Side-chain changes in a nanobody modelled against a HEAT repeat protein

The starting design is a 126-residue nanobody that sits across a largely helical surface of a HEAT repeat domain-containing protein from Hoyosella rhizosphaerae. Every structure and every effect on binding described here comes from computation, not from experiment.

Target sequence: MSDSERQAQFEAVEAKRQEMVRKLREAQQPILADLRAVGFDVDSLWSLGSRPKSYTAALPVLLKHLERGGYPDRIMGALAFRLGVKEMRPYWDTLRDMYVRATGGDERQGFAAALAEIVTREREEDLISLILDDNLDDSRILLLRGLTRLRSDRSRAVMESLVDHPVLGKAATGVVHQRELRQARKNRKSAAR

Starting nanobody: QVQLQESGGGLVQAGGSLRLSCAASGSLFEFNAMGWYRQAPGKEREFVAGINPYEFTNYADSVKGRFTISRDNAKNTVYLQMNSLKPEDTAVYYCAVLDRHPIQEDEWKPANVDYWGQGTQVTVSS

Numbering is sequential along each chain, and residues belong to the nanobody unless marked as the target's. In CDR1, F31 rests against target V21, L24, R25 and W46. In CDR2, Y54 lies among target G77, F81, D106, Q109 and G110. F56 and the CDR3 residue I103 share target I141 and L142, while D99 and Y115 engage target R17.

1. The first mutant is H101Q, at a CDR3 histidine that hydrogen-bonds to target D106. It is predicted to bind better and becomes the working design. Glutamine gives up that bond but stays against target D106 and keeps a backbone hydrogen bond with target Q109. E105 gains a salt bridge to target K170 as D99 loses one to target R17, so the benefit may come from the loop resettling.

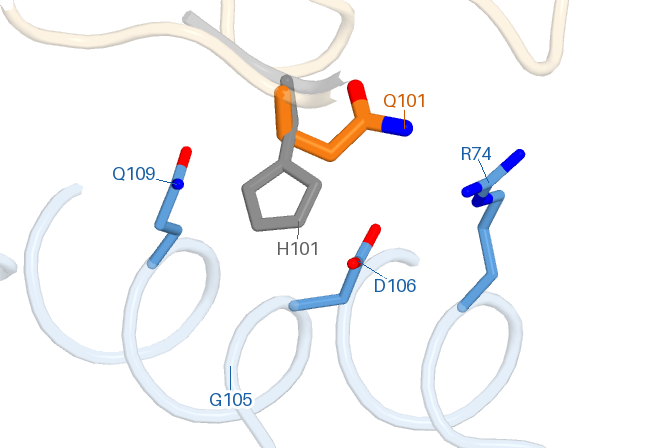
H101Q beside target R74, G105, D106 and Q109, with the old side chain gray, the new one orange and target residues blue. Only one of the repeated predictions is pictured each time, with dashes for its possible hydrogen bonds; a bond that most other predictions lack is treated as absent in the text.

2. S27R+Y115L alters a CDR1 serine that grazes target V21 and R25, and a CDR3 tyrosine that hydrogen-bonds to target E14 and leans on target R17. Predicted affinity decreases sharply. R27 finds no lasting partner, and L115 touches target F10 instead. Losing the tyrosine's polar contact is a plausible cause, although the arginine may contribute.

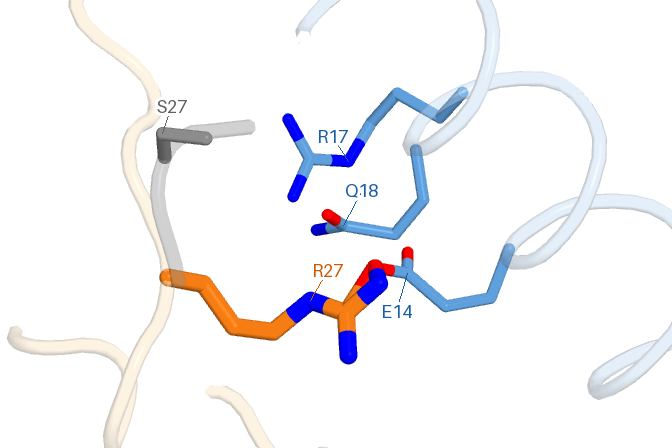
S27R near target E14, Q18 and R17, with the old binder laid onto the new pose.

3. S27Y+D99T replaces the same serine and a CDR3 aspartate that makes a backbone hydrogen bond with target R74. The pair is expected to hurt binding. Y27 hydrogen-bonds to target E14 and covers target Q18 and V21, while T99 keeps the backbone bond and meets target R17. The E105 salt bridge disappears, but the contacts offer no clear explanation.

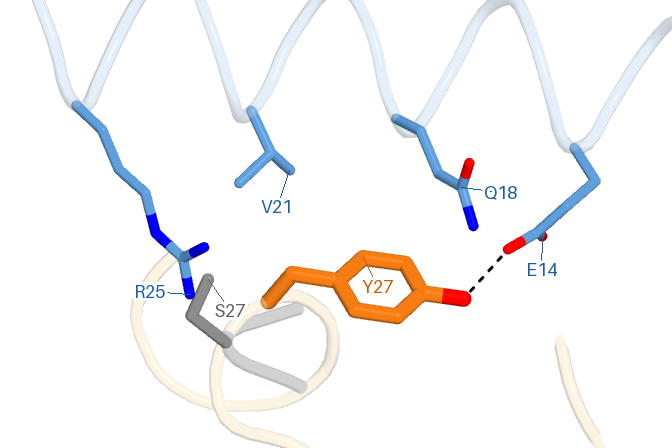
S27Y with target E14, Q18, V21 and R25.

4. N52S+Y54R changes two CDR2 residues: N52 hydrogen-bonds to target Q109, and Y54 to target D106, with its ring against target F81. The mutant is predicted to bind far worse, and it cannot be placed reliably on the target. A flexible, charged arginine may be a poor substitute for a flat ring, though the shorter serine could also matter.

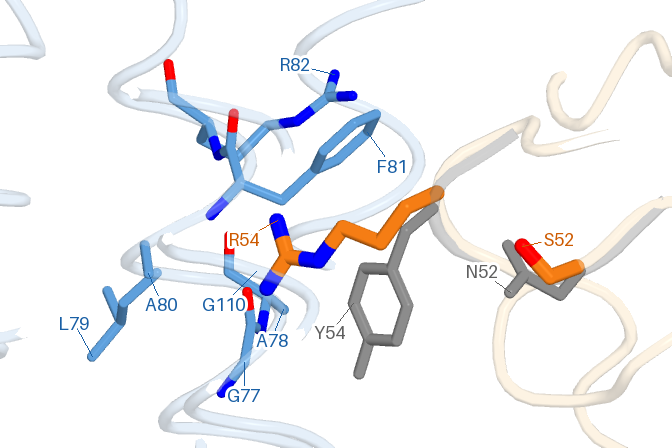
N52S+Y54R laid onto the earlier design's pose, with target G77, A78, L79, A80, F81, R82 and G110.

5. D99Q+D114E lengthens two CDR3 aspartates, the first sharing a backbone bond with target R74 and the second lacking a stable contact. Predicted affinity decreases greatly. Q99 retains the bond and reaches target M20, and E114 brushes target V13. Both mutants that neutralize D99 fare poorly, which hints that its charge is useful near the target's arginines, but neither isolates it.

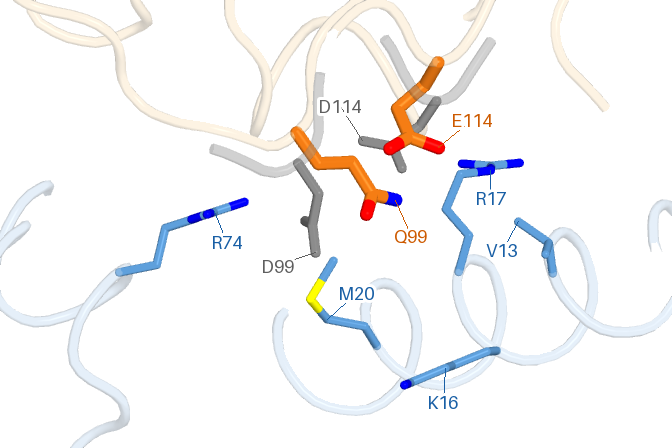
D99Q+D114E with target V13, K16, R17, M20 and R74.

6. F31D+A111S replaces the CDR1 ring lying on target V21, L24 and W46, along with a CDR3 alanine that has no steady partner. Predicted affinity increases, and both changes are carried forward. D31 hydrogen-bonds to target W46, while S111 remains unengaged. F29 now reaches target L24 and L28 forms a backbone bond with target R25, suggesting that removing the bulky ring lets CDR1 reseat.

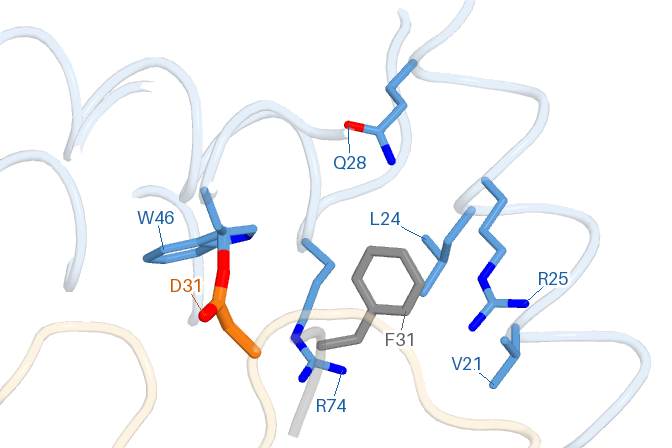
F31D with target V21, L24, R25, Q28, W46 and R74.

7. S27H changes a serine that now touches target Q18 and makes a backbone hydrogen bond with target R17. Predicted affinity is essentially unchanged, and the working design keeps serine. Histidine reproduces both contacts, probably because a backbone bond depends little on the side chain.

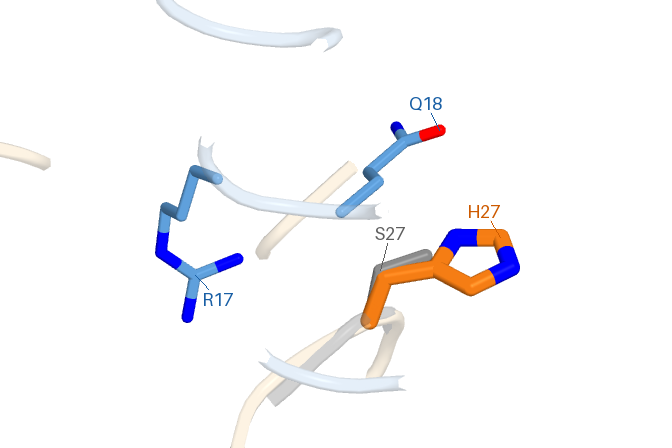
S27H with target R17 and Q18.

8. G26S+Y115H alters a CDR1 glycine in glancing contact with target R25, and the tyrosine now hydrogen-bonded to target E14 and R17. This mutant is predicted to bind worse. S26 holds no contact, H115 only skims target F10, E14 and R17, and CDR1 loses backbone bonds with target R17 and R25. Histidine may be too short to replace tyrosine, or the loop may need glycine's flexibility.

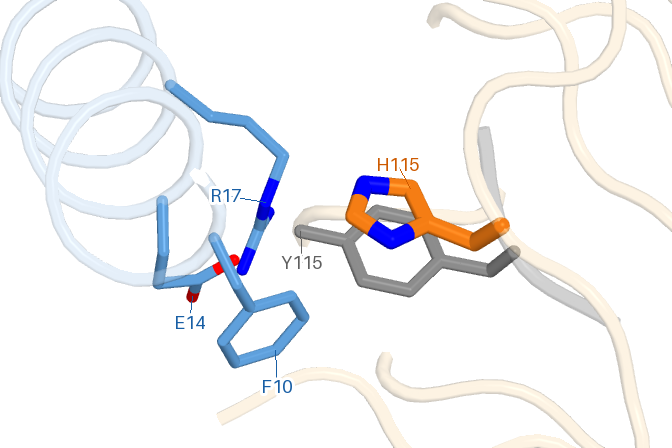
Y115H with target F10, E14 and R17.

9. Y54F+Y115L replaces the tyrosine bonded to target D106 and the one bonded to target E14 and R17. Predicted affinity decreases. F54 preserves most of the ring's packing and gains a backbone bond with target R145, but it loses target D106, and L115 disengages. The missing hydroxyls probably matter, although their shares cannot be separated.

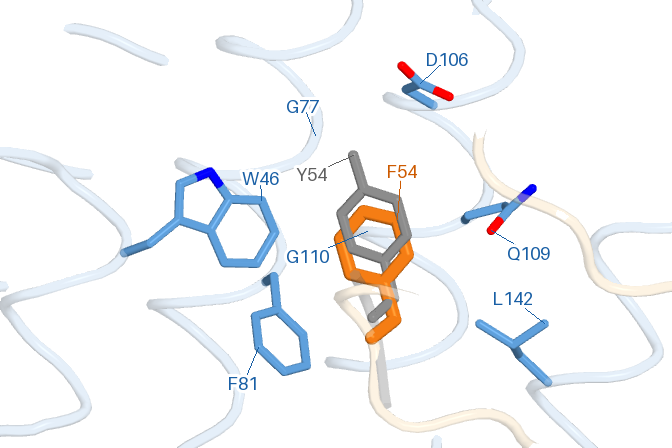
Y54F with target W46, G77, F81, D106, Q109, G110 and L142.

10. F29L+E55G trims a CDR1 ring nestled among target V21, L24, R25, R74 and I75, and removes a CDR2 side chain resting on target F81. Together they are expected to hurt binding. L29 reaches only target M20 and V21, G55 has no partner, and N52 loses its bond to target Q109. Reduced packing in either loop could be responsible.

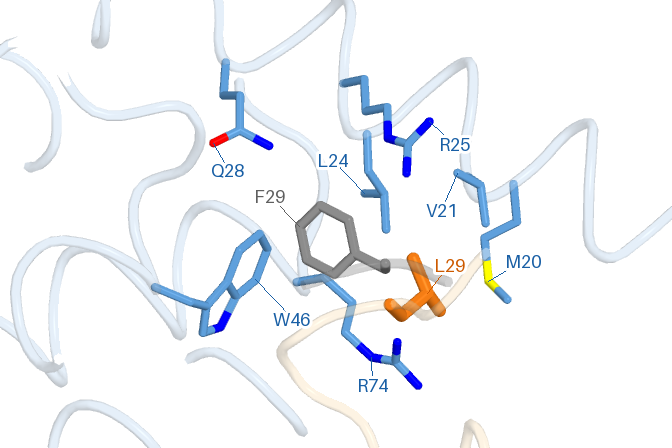
F29L with target M20, V21, L24, R25, Q28, W46 and R74.

11. L28I+E105I changes a CDR1 leucine with a backbone bond to target R25, and the CDR3 glutamate paired with target K170. The mutant is predicted to bind about as well as the working design and is not adopted. I28 keeps the backbone bond, whereas I105 leaves the interface. The salt bridge therefore seems dispensable, unless the other change offsets its loss.

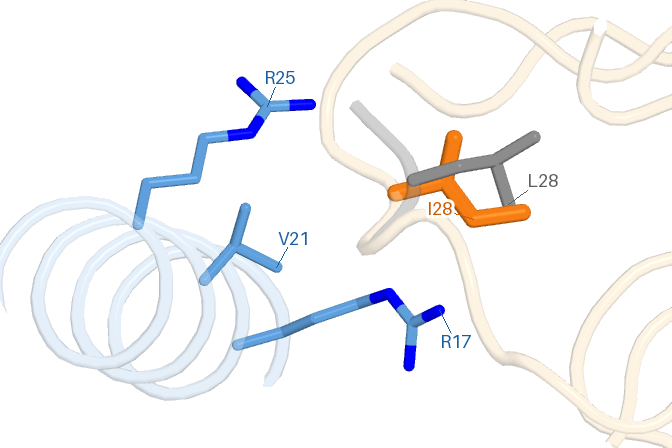
L28I with target R17, V21 and R25.

12. F29V acts alone on the ring that contacts target V21, L24, R25, R74 and I75. Predicted affinity decreases steeply. Valine holds none of these contacts, and S27 and L28 lose their backbone bonds with the target. In this design, phenylalanine appears to anchor the surrounding loop in a way that a short, branched side chain cannot.

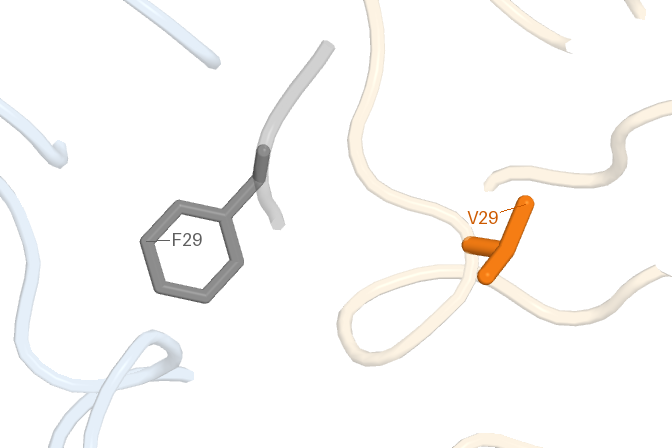
F29V with the old binder laid onto the new pose, where no target residue is close enough to draw.

13. L28D+Y54M replaces the leucine whose backbone bond is with target R25, and the tyrosine set against target W46, G77, F81, D106, Q109 and G110. The mutant is predicted to bind much worse, and its position on the target is uncertain. Methionine offers neither ring nor hydroxyl, but a new charge in CDR1 could also be costly.

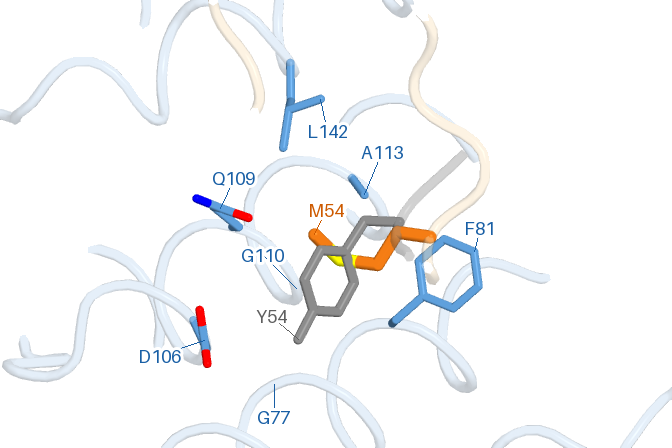
Y54M with target G77, F81, D106, Q109, G110, A113 and L142.

14. D31I+I103V changes the aspartate bonded to target W46 and shortens a CDR3 isoleucine lying on target Q109, D138 and L142. The pair is expected to help binding and enters the working design. I31 meets target M20, L24 and W46 and makes a backbone bond with target R74, while V103 sits on target D138, I141 and L142. L28 also settles against target V21 and W46. Isoleucine may suit this nonpolar patch without phenylalanine's bulk, though valine may share the credit.

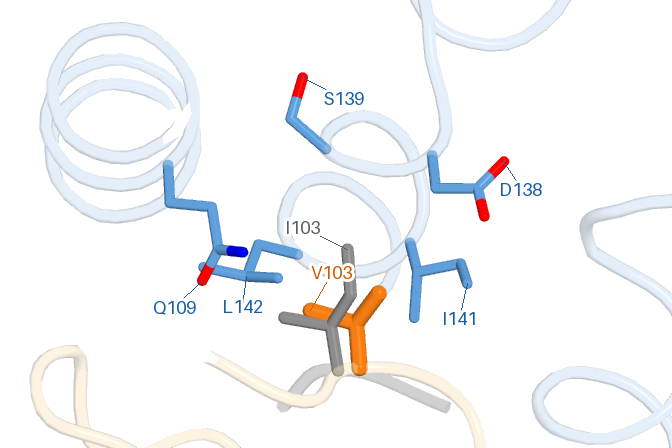
I103V with target Q109, D138, S139, I141 and L142.

15. F29W+Y54S enlarges a ring that now rests only on target R17, and shrinks the tyrosine between target F81 and D106. Predicted affinity decreases markedly. W29 gains no new partner, S54 retains only target F81, and N52 loses its bond to target Q109. Vacating the tyrosine's site is the likelier cause, although tryptophan may disturb CDR1, where L28 also loses contacts.

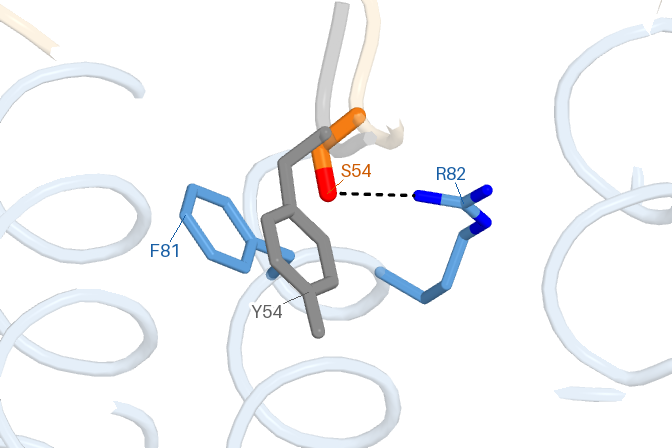
Y54S near target F81 and R82, with the old binder laid onto the new pose.

The best design is mutant 14, which carries F31I+H101Q+I103V+A111S relative to the start. It is predicted to bind far better than the starting nanobody, and its interface is modelled with confidence.

Final nanobody: QVQLQESGGGLVQAGGSLRLSCAASGSLFEINAMGWYRQAPGKEREFVAGINPYEFTNYADSVKGRFTISRDNAKNTVYLQMNSLKPEDTAVYYCAVLDRQPVQEDEWKPSNVDYWGQGTQVTVSS

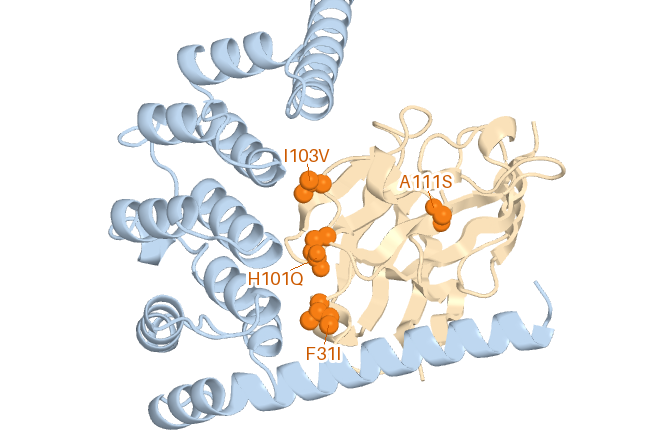
The final complex, with the target pale blue, the binder pale orange and side chains that differ from the start as orange spheres.

The predictions favor a binder that covers the target's nonpolar patches with side chains of fitting size. These are isoleucine at 31, against target M20, L24 and W46, and valine at 103, which joins F56 on target I141 and L142. They also favor glutamine over histidine at 101 and phenylalanine over valine at 29, the two preferences shown by single changes.

Tyrosine appears preferred at 54, where it packs against target F81 and bonds to target D106, and at 115, beside target E14 and R17. Aspartate appears preferred at 99, where it ends in a salt bridge with target R74. Every replacement at these three positions lowers predicted affinity, though always alongside another change. Position 27 accepts histidine, and the charge at 105 seems optional. The predictions argue against shrinking F29, giving up either tyrosine's ring or hydroxyl, or neutralizing D99.